Researcher: The target is a DUF6314 family protein from Frankiaceae, possibly just one domain of it: MTQPSEQAPSDGYAAAAFVRLEGTWVLHRTISGIGTMEGEAVFGKLPSGVLRYREEGNLHLHSGYSGPAFREYYYLLEGNFIRVTFADVPPGERTFVNLRPERGDGDTFAAGGVHHCGPDVHSATYHFADESLAIMVEVRGPETNYTVHSVLTRRSNPADCLSSARHREMRGRAA

The starting minibinder is: MVELLGLDVERLPDGRVEADIEIASPAFEPITFRVDASRLEEWLAQFDFSPESLGEIRRRVAEAEQ

In silico complex, binder last:
Amino acid sequence: MTQPSEQAPSDGYAAAAFVRLEGTWVLHRTISGIGTMEGEAVFGKLPSGVLRYREEGNLHLHSGYSGPAFREYYYLLEGNFIRVTFADVPPGERTFVNLRPERGDGDTFAAGGVHHCGPDVHSATYHFADESLAIMVEVRGPETNYTVHSVLTRRSNPADCLSSARHREMRGRAA
Amino acid sequence: MVELLGLDVERLPDGRVEADIEIASPAFEPITFRVDASRLEEWLAQFDFSPESLGEIRRRVAEAEQ
Repeated sequence: MTQPSEQAPSDGYAAAAFVRLEGTWVLHRTISGIGTMEGEAVFGKLPSGVLRYREEGNLHLHSGYSGPAFREYYYLLEGNFIRVTFADVPPGERTFVNLRPERGDGDTFAAGGVHHCGPDVHSATYHFADESLAIMVEVRGPETNYTVHSVLTRRSNPADCLSSARHREMRGRAA
Repeated sequence: MVELLGLDVERLPDGRVEADIEIASPAFEPITFRVDASRLEEWLAQFDFSPESLGEIRRRVAEAEQ
């Protein structure tokens, strides 16, 4: 136990990326083979320090259907990692990915993570910048092949973060 | 065929019925749709549901409308 890791320069990158997440973002998403989504995403800080991620918007299917959709995650800062967990259970209980941010070009960070879901592999790539967050998820498996590309850009209207409207939470998935 | 992962149906204060319906398939990530009951059949037509799932969704929405 005599030496710190040579990877010590990545210490603090997770915290730096994490602290930039809080707030309200404009969301644009492309889901290969199904459509696009535009809306708003909010990282709201809970008393525990966990960030509750909630996105809401309109999904535009290739079929022509358009209607509201939403999704939630929790983000947890854990040492040199940002852990992203599913929101159908309490924070930290069901992990999507663990991200270890590394310094990118300029004042940016990048991280990748992999989630195994049965025979399917979800490969996520996050790019953190001051005014934007880009997330690419590729899902590949025997019967599965799609890509989700999300771009969040910082909204300049801070009043959104005081909204008292609660959306219904889906608890206890149908399974 | 899509898989029904979650279903939450609510009658709102203004009397409208709204369903939050989470589905997944091999072709896309799980997505939760917020569907007004007046548009339920239009939304259901977008996906290939099992008869069991169709029945459950329709039943829950009809119950909330009463």

Modeller: Every structure and binding outcome here comes from a computer prediction, and none has been measured.

Researcher: Which better describes the Thr32Val variant, a stronger binder than the starting design or a weaker one?

Modeller: A stronger one, as predicted, and it becomes the template for the next trial. The binder's Thr32 sits on its third strand, hydrogen bonding backbone to backbone with the target's Phe70 and packing against Phe70 and Met170. Valine keeps both interactions with Phe70, though the Met170 contact drops out here. It has threonine's branched shape with a methyl in place of the hydroxyl, which probably suits the aromatic ring better.

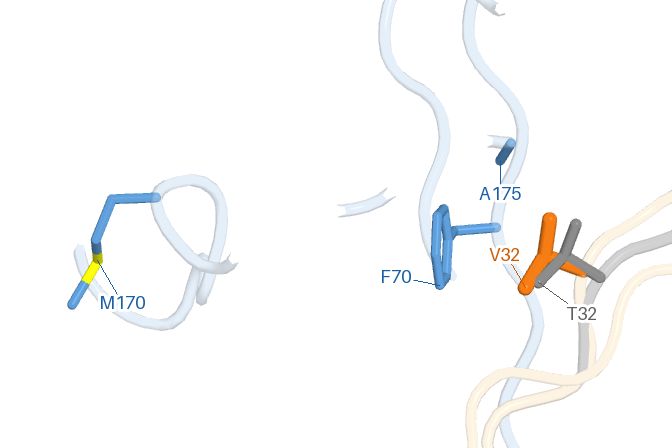
Thr32Val with the target's Phe70, Met170 and Ala175, showing the old side chain in gray, the new one in orange and target residues in blue. Only one of the repeated predictions is pictured each time, with dashes for its possible hydrogen bonds; some don't hold up in repeat predictions, and the text doesn't count them.

Researcher: With Ala27Tyr, would the binder hold the target more firmly?

Modeller: Yes, far more firmly in the prediction, so this is the new template. Ala27, in a binder loop, only grazes the target's Ile31, Ile34 and Tyr146, whereas tyrosine packs against Ile34. Nearby, the binder's Phe28 gains contact with the target's Ile31, and the binder's own Ile31 with the target's Phe70 and Arg71. The benefit may therefore come from how the whole loop settles onto this hydrophobic surface.

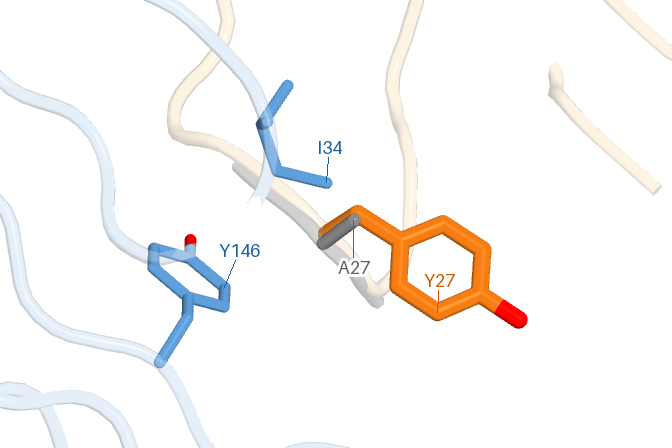
Ala27Tyr with the target's Ile34 and Tyr146.

Researcher: Any binding benefit from Asp20Phe, Phe28Tyr and Arg39Glu together?

Modeller: None. The combination is a large predicted liability, and the template stays. In the template, the binder's Asp20, on the second strand, packs on the target's Phe70 and Met170 and forms a salt bridge with Arg168. Phe28 touches the target's Ile31 and hydrogen bonds to Tyr146 through the backbone. Arg39, in another loop, lies against the target's Tyr65 and bonds to the Ser66 backbone.

The variant cannot be placed on the target reliably, so its contacts are unknown. Removing an acid, adding a hydroxyl at a hydrophobic site and reversing a charge could each hurt, but this trial cannot separate them.

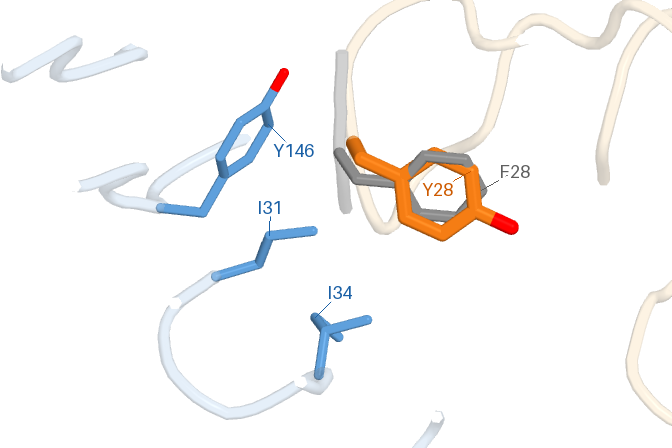
Phe28Tyr, with the variant laid onto the earlier design's pose, beside the target's Ile31, Ile34 and Tyr146.

Researcher: Do Tyr27Ala, Pro30Gly and Glu56Leu together improve binding?

Modeller: Yes, they give a predicted improvement, and all three enter the template. The binder's restored Ala27 packs on the target's Tyr146, while Phe28 now reaches the target's Ile34, which Tyr27 had covered, plus Leu59 and Leu61. Loop position 30 only brushes the target near Arg71 as either proline or glycine, and position 56, on the binder's second helix, has no lasting contact either way. The binder's Glu29 loses its backbone bond to the target's Tyr146, and the binder's Ile31 leaves the target's Met37 and Ala69.

Glycine's flexibility may let the loop seat itself without the tyrosine, but no single swap can take the credit.

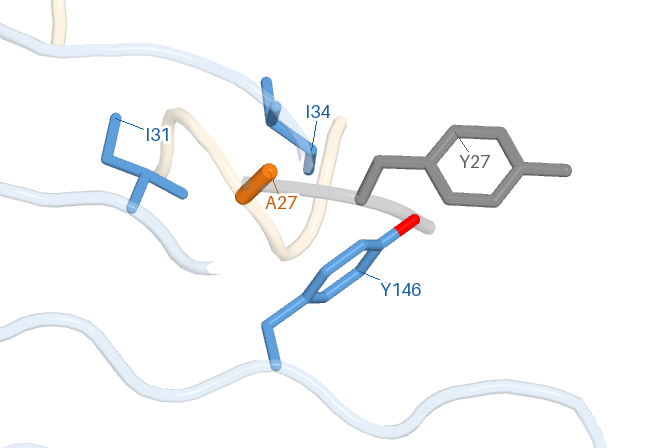
Tyr27Ala with the target's Ile31, Ile34 and Tyr146.

Researcher: Should I expect Arg39Lys to boost binding?

Modeller: No, expect about the same, so the template keeps arginine. Both residues hydrogen bond to the backbone of the target's Ser66. Either long, positive side chain seems able to supply that donor.

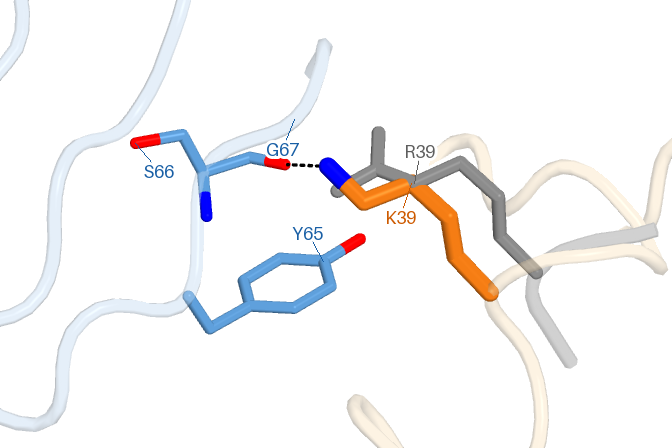
Arg39Lys with the target's Tyr65, Ser66 and Gly67.

Researcher: Is the Asp20Glu variant a stronger or weaker binder than the template?

Modeller: Neither; it is predicted to bind about equally and is not kept. The longer glutamate still packs on the target's Phe70 but gives up Met170 and the salt bridge with Arg168. Meanwhile, the binder's Arg34 is no longer close to the like charge of Arg168, which may offset those losses.

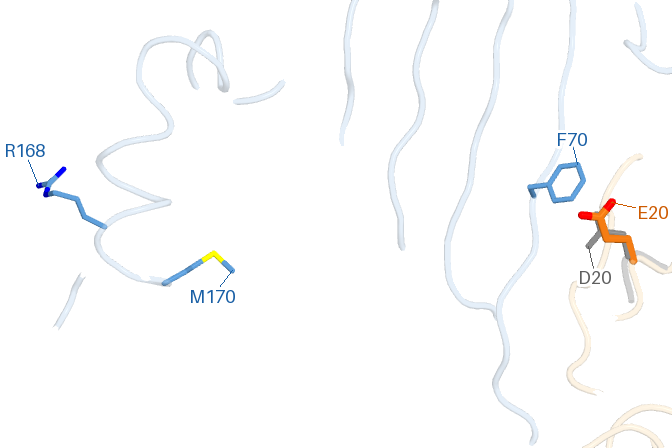
Asp20Glu with the target's Phe70, Arg168 and Met170.

Researcher: Would Glu22Lys give the binder a firmer hold?

Modeller: No, the modelled hold is about as firm as before, and the template stands. Glu22, on the binder's second strand, hardly reaches the target's Met170. Lysine forms a salt bridge with the target's Asp88 but also approaches its Arg94, so attraction and repulsion may cancel.

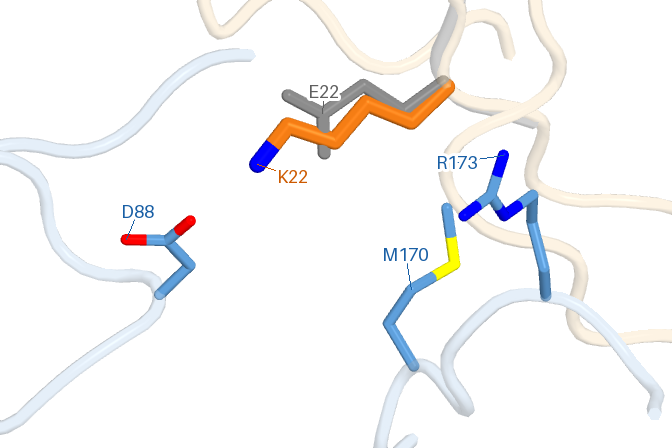
Glu22Lys with the target's Asp88, Met170 and Arg173.

Researcher: Is there any benefit from Arg60Leu?

Modeller: No predicted benefit and no harm, so it is left out. Arg60, on the binder's second helix, just skims the target's Arg171, and leucine makes no consistent contact. A hydrophobic side chain probably has nothing to pack against here.

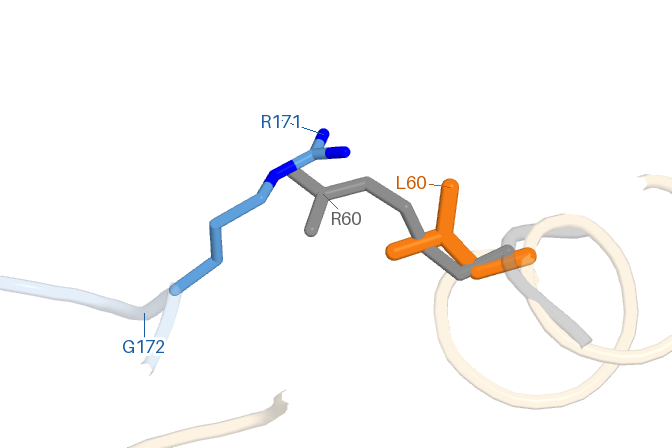
Arg60Leu with the target's Arg171 and Gly172.

Researcher: Does combining Gly6Ser, Leu7Tyr and Glu29Gln represent an improvement?

Modeller: No; computed binding is neither better nor worse, and none is carried forward. Gly6 and Leu7, on the binder's first strand, only graze the target loop from Met170 to Arg173. Serine still brushes Met170, while tyrosine finds no steady partner.

The binder's Glu29 is more engaged, with a backbone bond to the target's Arg71, packing on Phe86 and His122, and a hydrogen bond to His115. Glutamine keeps all but the His115 bond, which hints that this bond is dispensable.

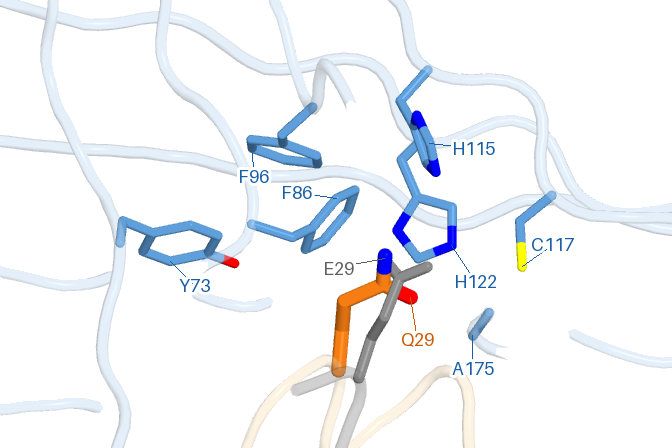
Glu29Gln with the target's Tyr73, Phe86, Phe96, His115, Cys117 and His122.

Researcher: Is a boost likely from Leu4Val?

Modeller: No, expect essentially no change, and leucine stays. It sits in a loop near the start of the binder, scarcely meeting the target's Ala174. The shorter valine loses that faint contact, which apparently contributes little.

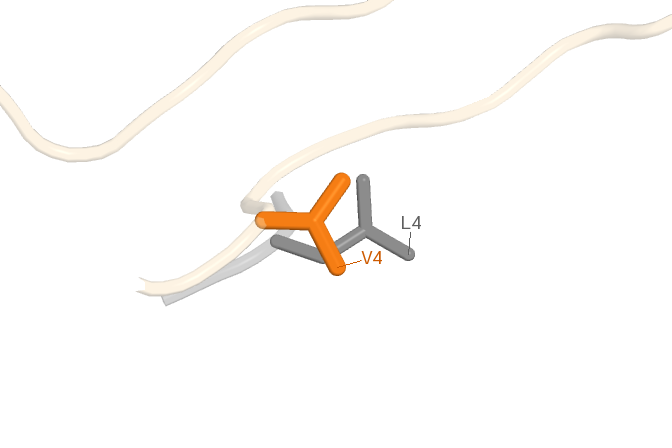
Leu4Val, with no target residue close enough to be drawn.

Researcher: Does Leu12Arg make a stronger binder or a weaker one?

Modeller: Neither, according to the prediction, so the template is unchanged. Leu12, on the binder's first strand, packs against the target's Arg166. Arginine has no stable contact there, as might be expected between like charges. The binder's Arg34 again loses its proximity to the target's Arg168, possibly compensating.

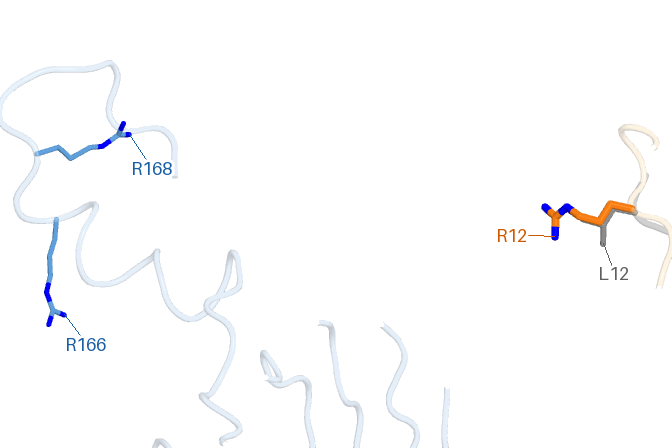
Leu12Arg with the target's Arg166 and Arg168.

Researcher: If the binder carried Glu29Lys, would it grip more firmly?

Modeller: No, its predicted grip is much the same, and glutamate stays. Like glutamine, lysine keeps the backbone bond to the target's Arg71 and the packing on Phe86 and His122, but loses the His115 bond. Elsewhere, the binder's Glu22 and Arg34 gain packing on the target's Met170 and Arg168, respectively. With negative, neutral and positive residues all tolerated, position 29 seems to work through its backbone and the carbon stem of its side chain.

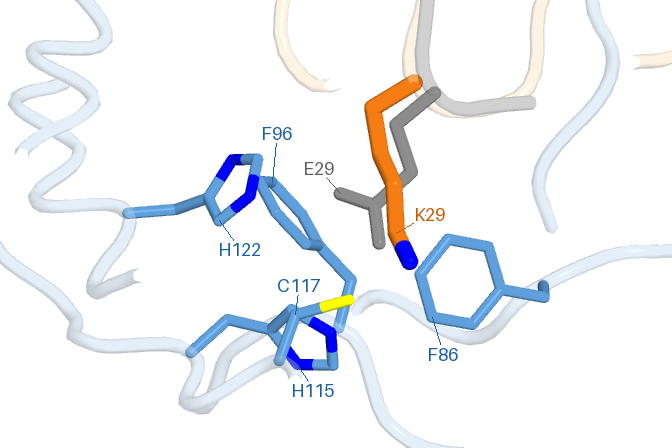
Glu29Lys with the target's Phe86, Phe96, His115, Cys117 and His122.

Researcher: Does binding gain anything from Glu10Gln?

Modeller: The prediction shows no real gain or harm, and the swap is dropped. Glu10, on the binder's first strand, forms salt bridges with the target's Arg166 and Arg168 and packs on the latter. Neutral glutamine loses all of this, while the binder's Arg34 is once more clear of Arg168. The contacts don't fully explain the tolerance, though the binder's other acids may be enough for these arginines.

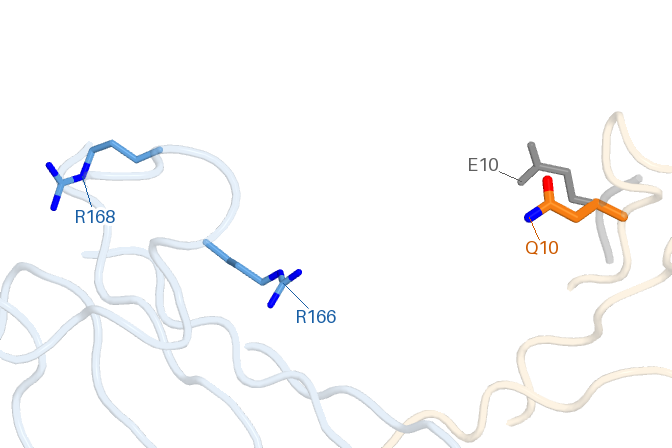
Glu10Gln with the target's Arg166 and Arg168.

Researcher: Is the Phe33Trp variant an improvement?

Modeller: No; modelled binding is about level, so phenylalanine remains. Phe33, on the binder's third strand, packs on the target's Leu59. The larger tryptophan also reaches Leu61 and Tyr65, and the binder's Arg39 regains contact with Tyr65. Why the extra packing brings no advantage is unclear from the contacts.

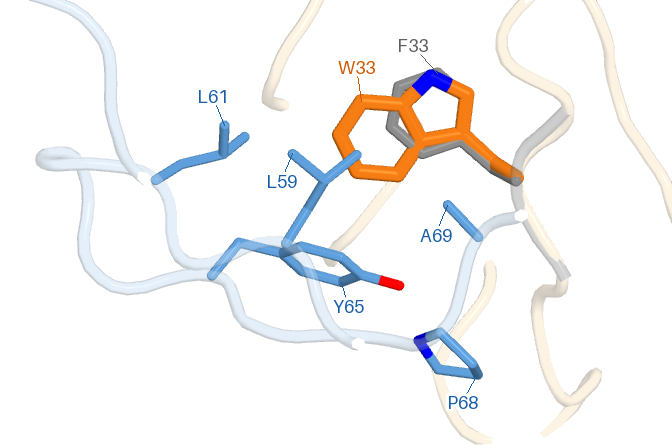
Phe33Trp with the target's Leu59, Leu61, Tyr65, Pro68 and Ala69.

Researcher: Should I expect stronger binding from Glu42Gln?

Modeller: No, expect little difference, and the template holds. Position 42, on the binder's first helix, rests against the target's Tyr65 as either residue. That contact probably depends on their shared shape more than on charge.

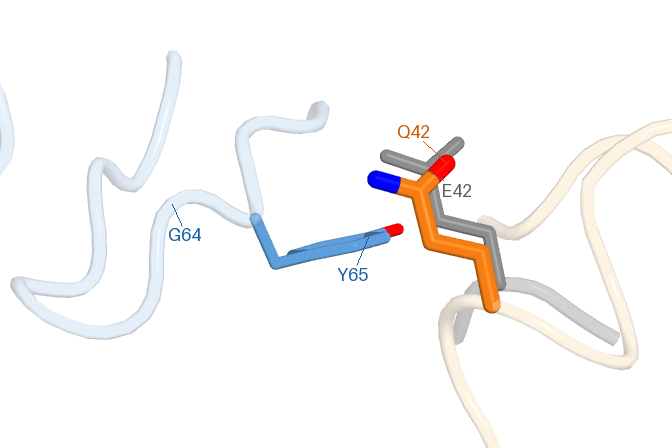
Glu42Gln with the target's Gly64 and Tyr65.

Researcher: Which design is best overall?

Modeller: The template from the fourth trial, which differs from the start by Pro30Gly, Thr32Val and Glu56Leu. It is predicted to bind far better than the starting design, with a confidently modelled interface. Its sequence is: MVELLGLDVERLPDGRVEADIEIASPAFEGIVFRVDASRLEEWLAQFDFSPESLGLIRRRVAEAEQ

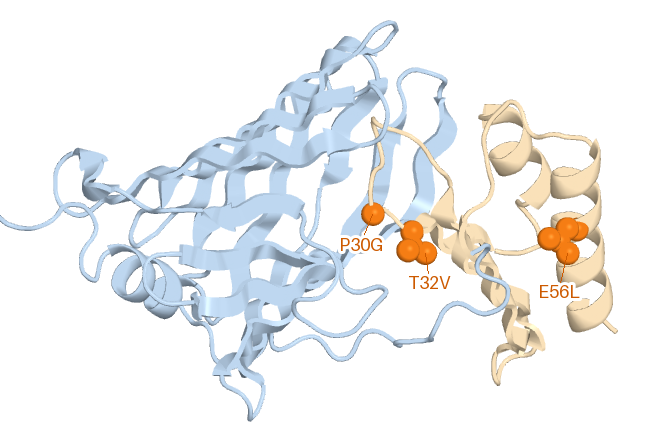
The final complex, with the target in pale blue, the binder in pale orange and the side chains that differ from the start as orange spheres.

Researcher: What does this target want from a binder?

Modeller: The predictions favor a strand that pairs with the target's backbone, through binder positions 32 and 34 to the target's Phe70 and Pro68. Valine is preferred to threonine at 32, and in the final model it packs on both Phe70 and Met170.

They also favor a binder loop that lays hydrophobic side chains on the target's Ile31, Ile34, Leu59 and Leu61. Phe28 covers all of these in the design with Ala27 and Gly30, while Tyr27 helps in the loop that still has Pro30. Position 29 accepts long side chains of differing charge.

Around that core, the binder's Phe33, Glu42, Trp43 and Gln46 cover the target's Leu59, Leu61 and Tyr65, and arginine or lysine at 39 bonds to the target's Ser66. The binder's Asp8, Glu10, Glu18 and Asp20 complement the target's Arg166, Arg168 and Arg171, though not every salt bridge appears necessary.

The combination to avoid is Asp20Phe, Phe28Tyr and Arg39Glu. The swaps tried at fringe positions such as 4, 22 and 60, and extra bulk at 33, offer no predicted gain.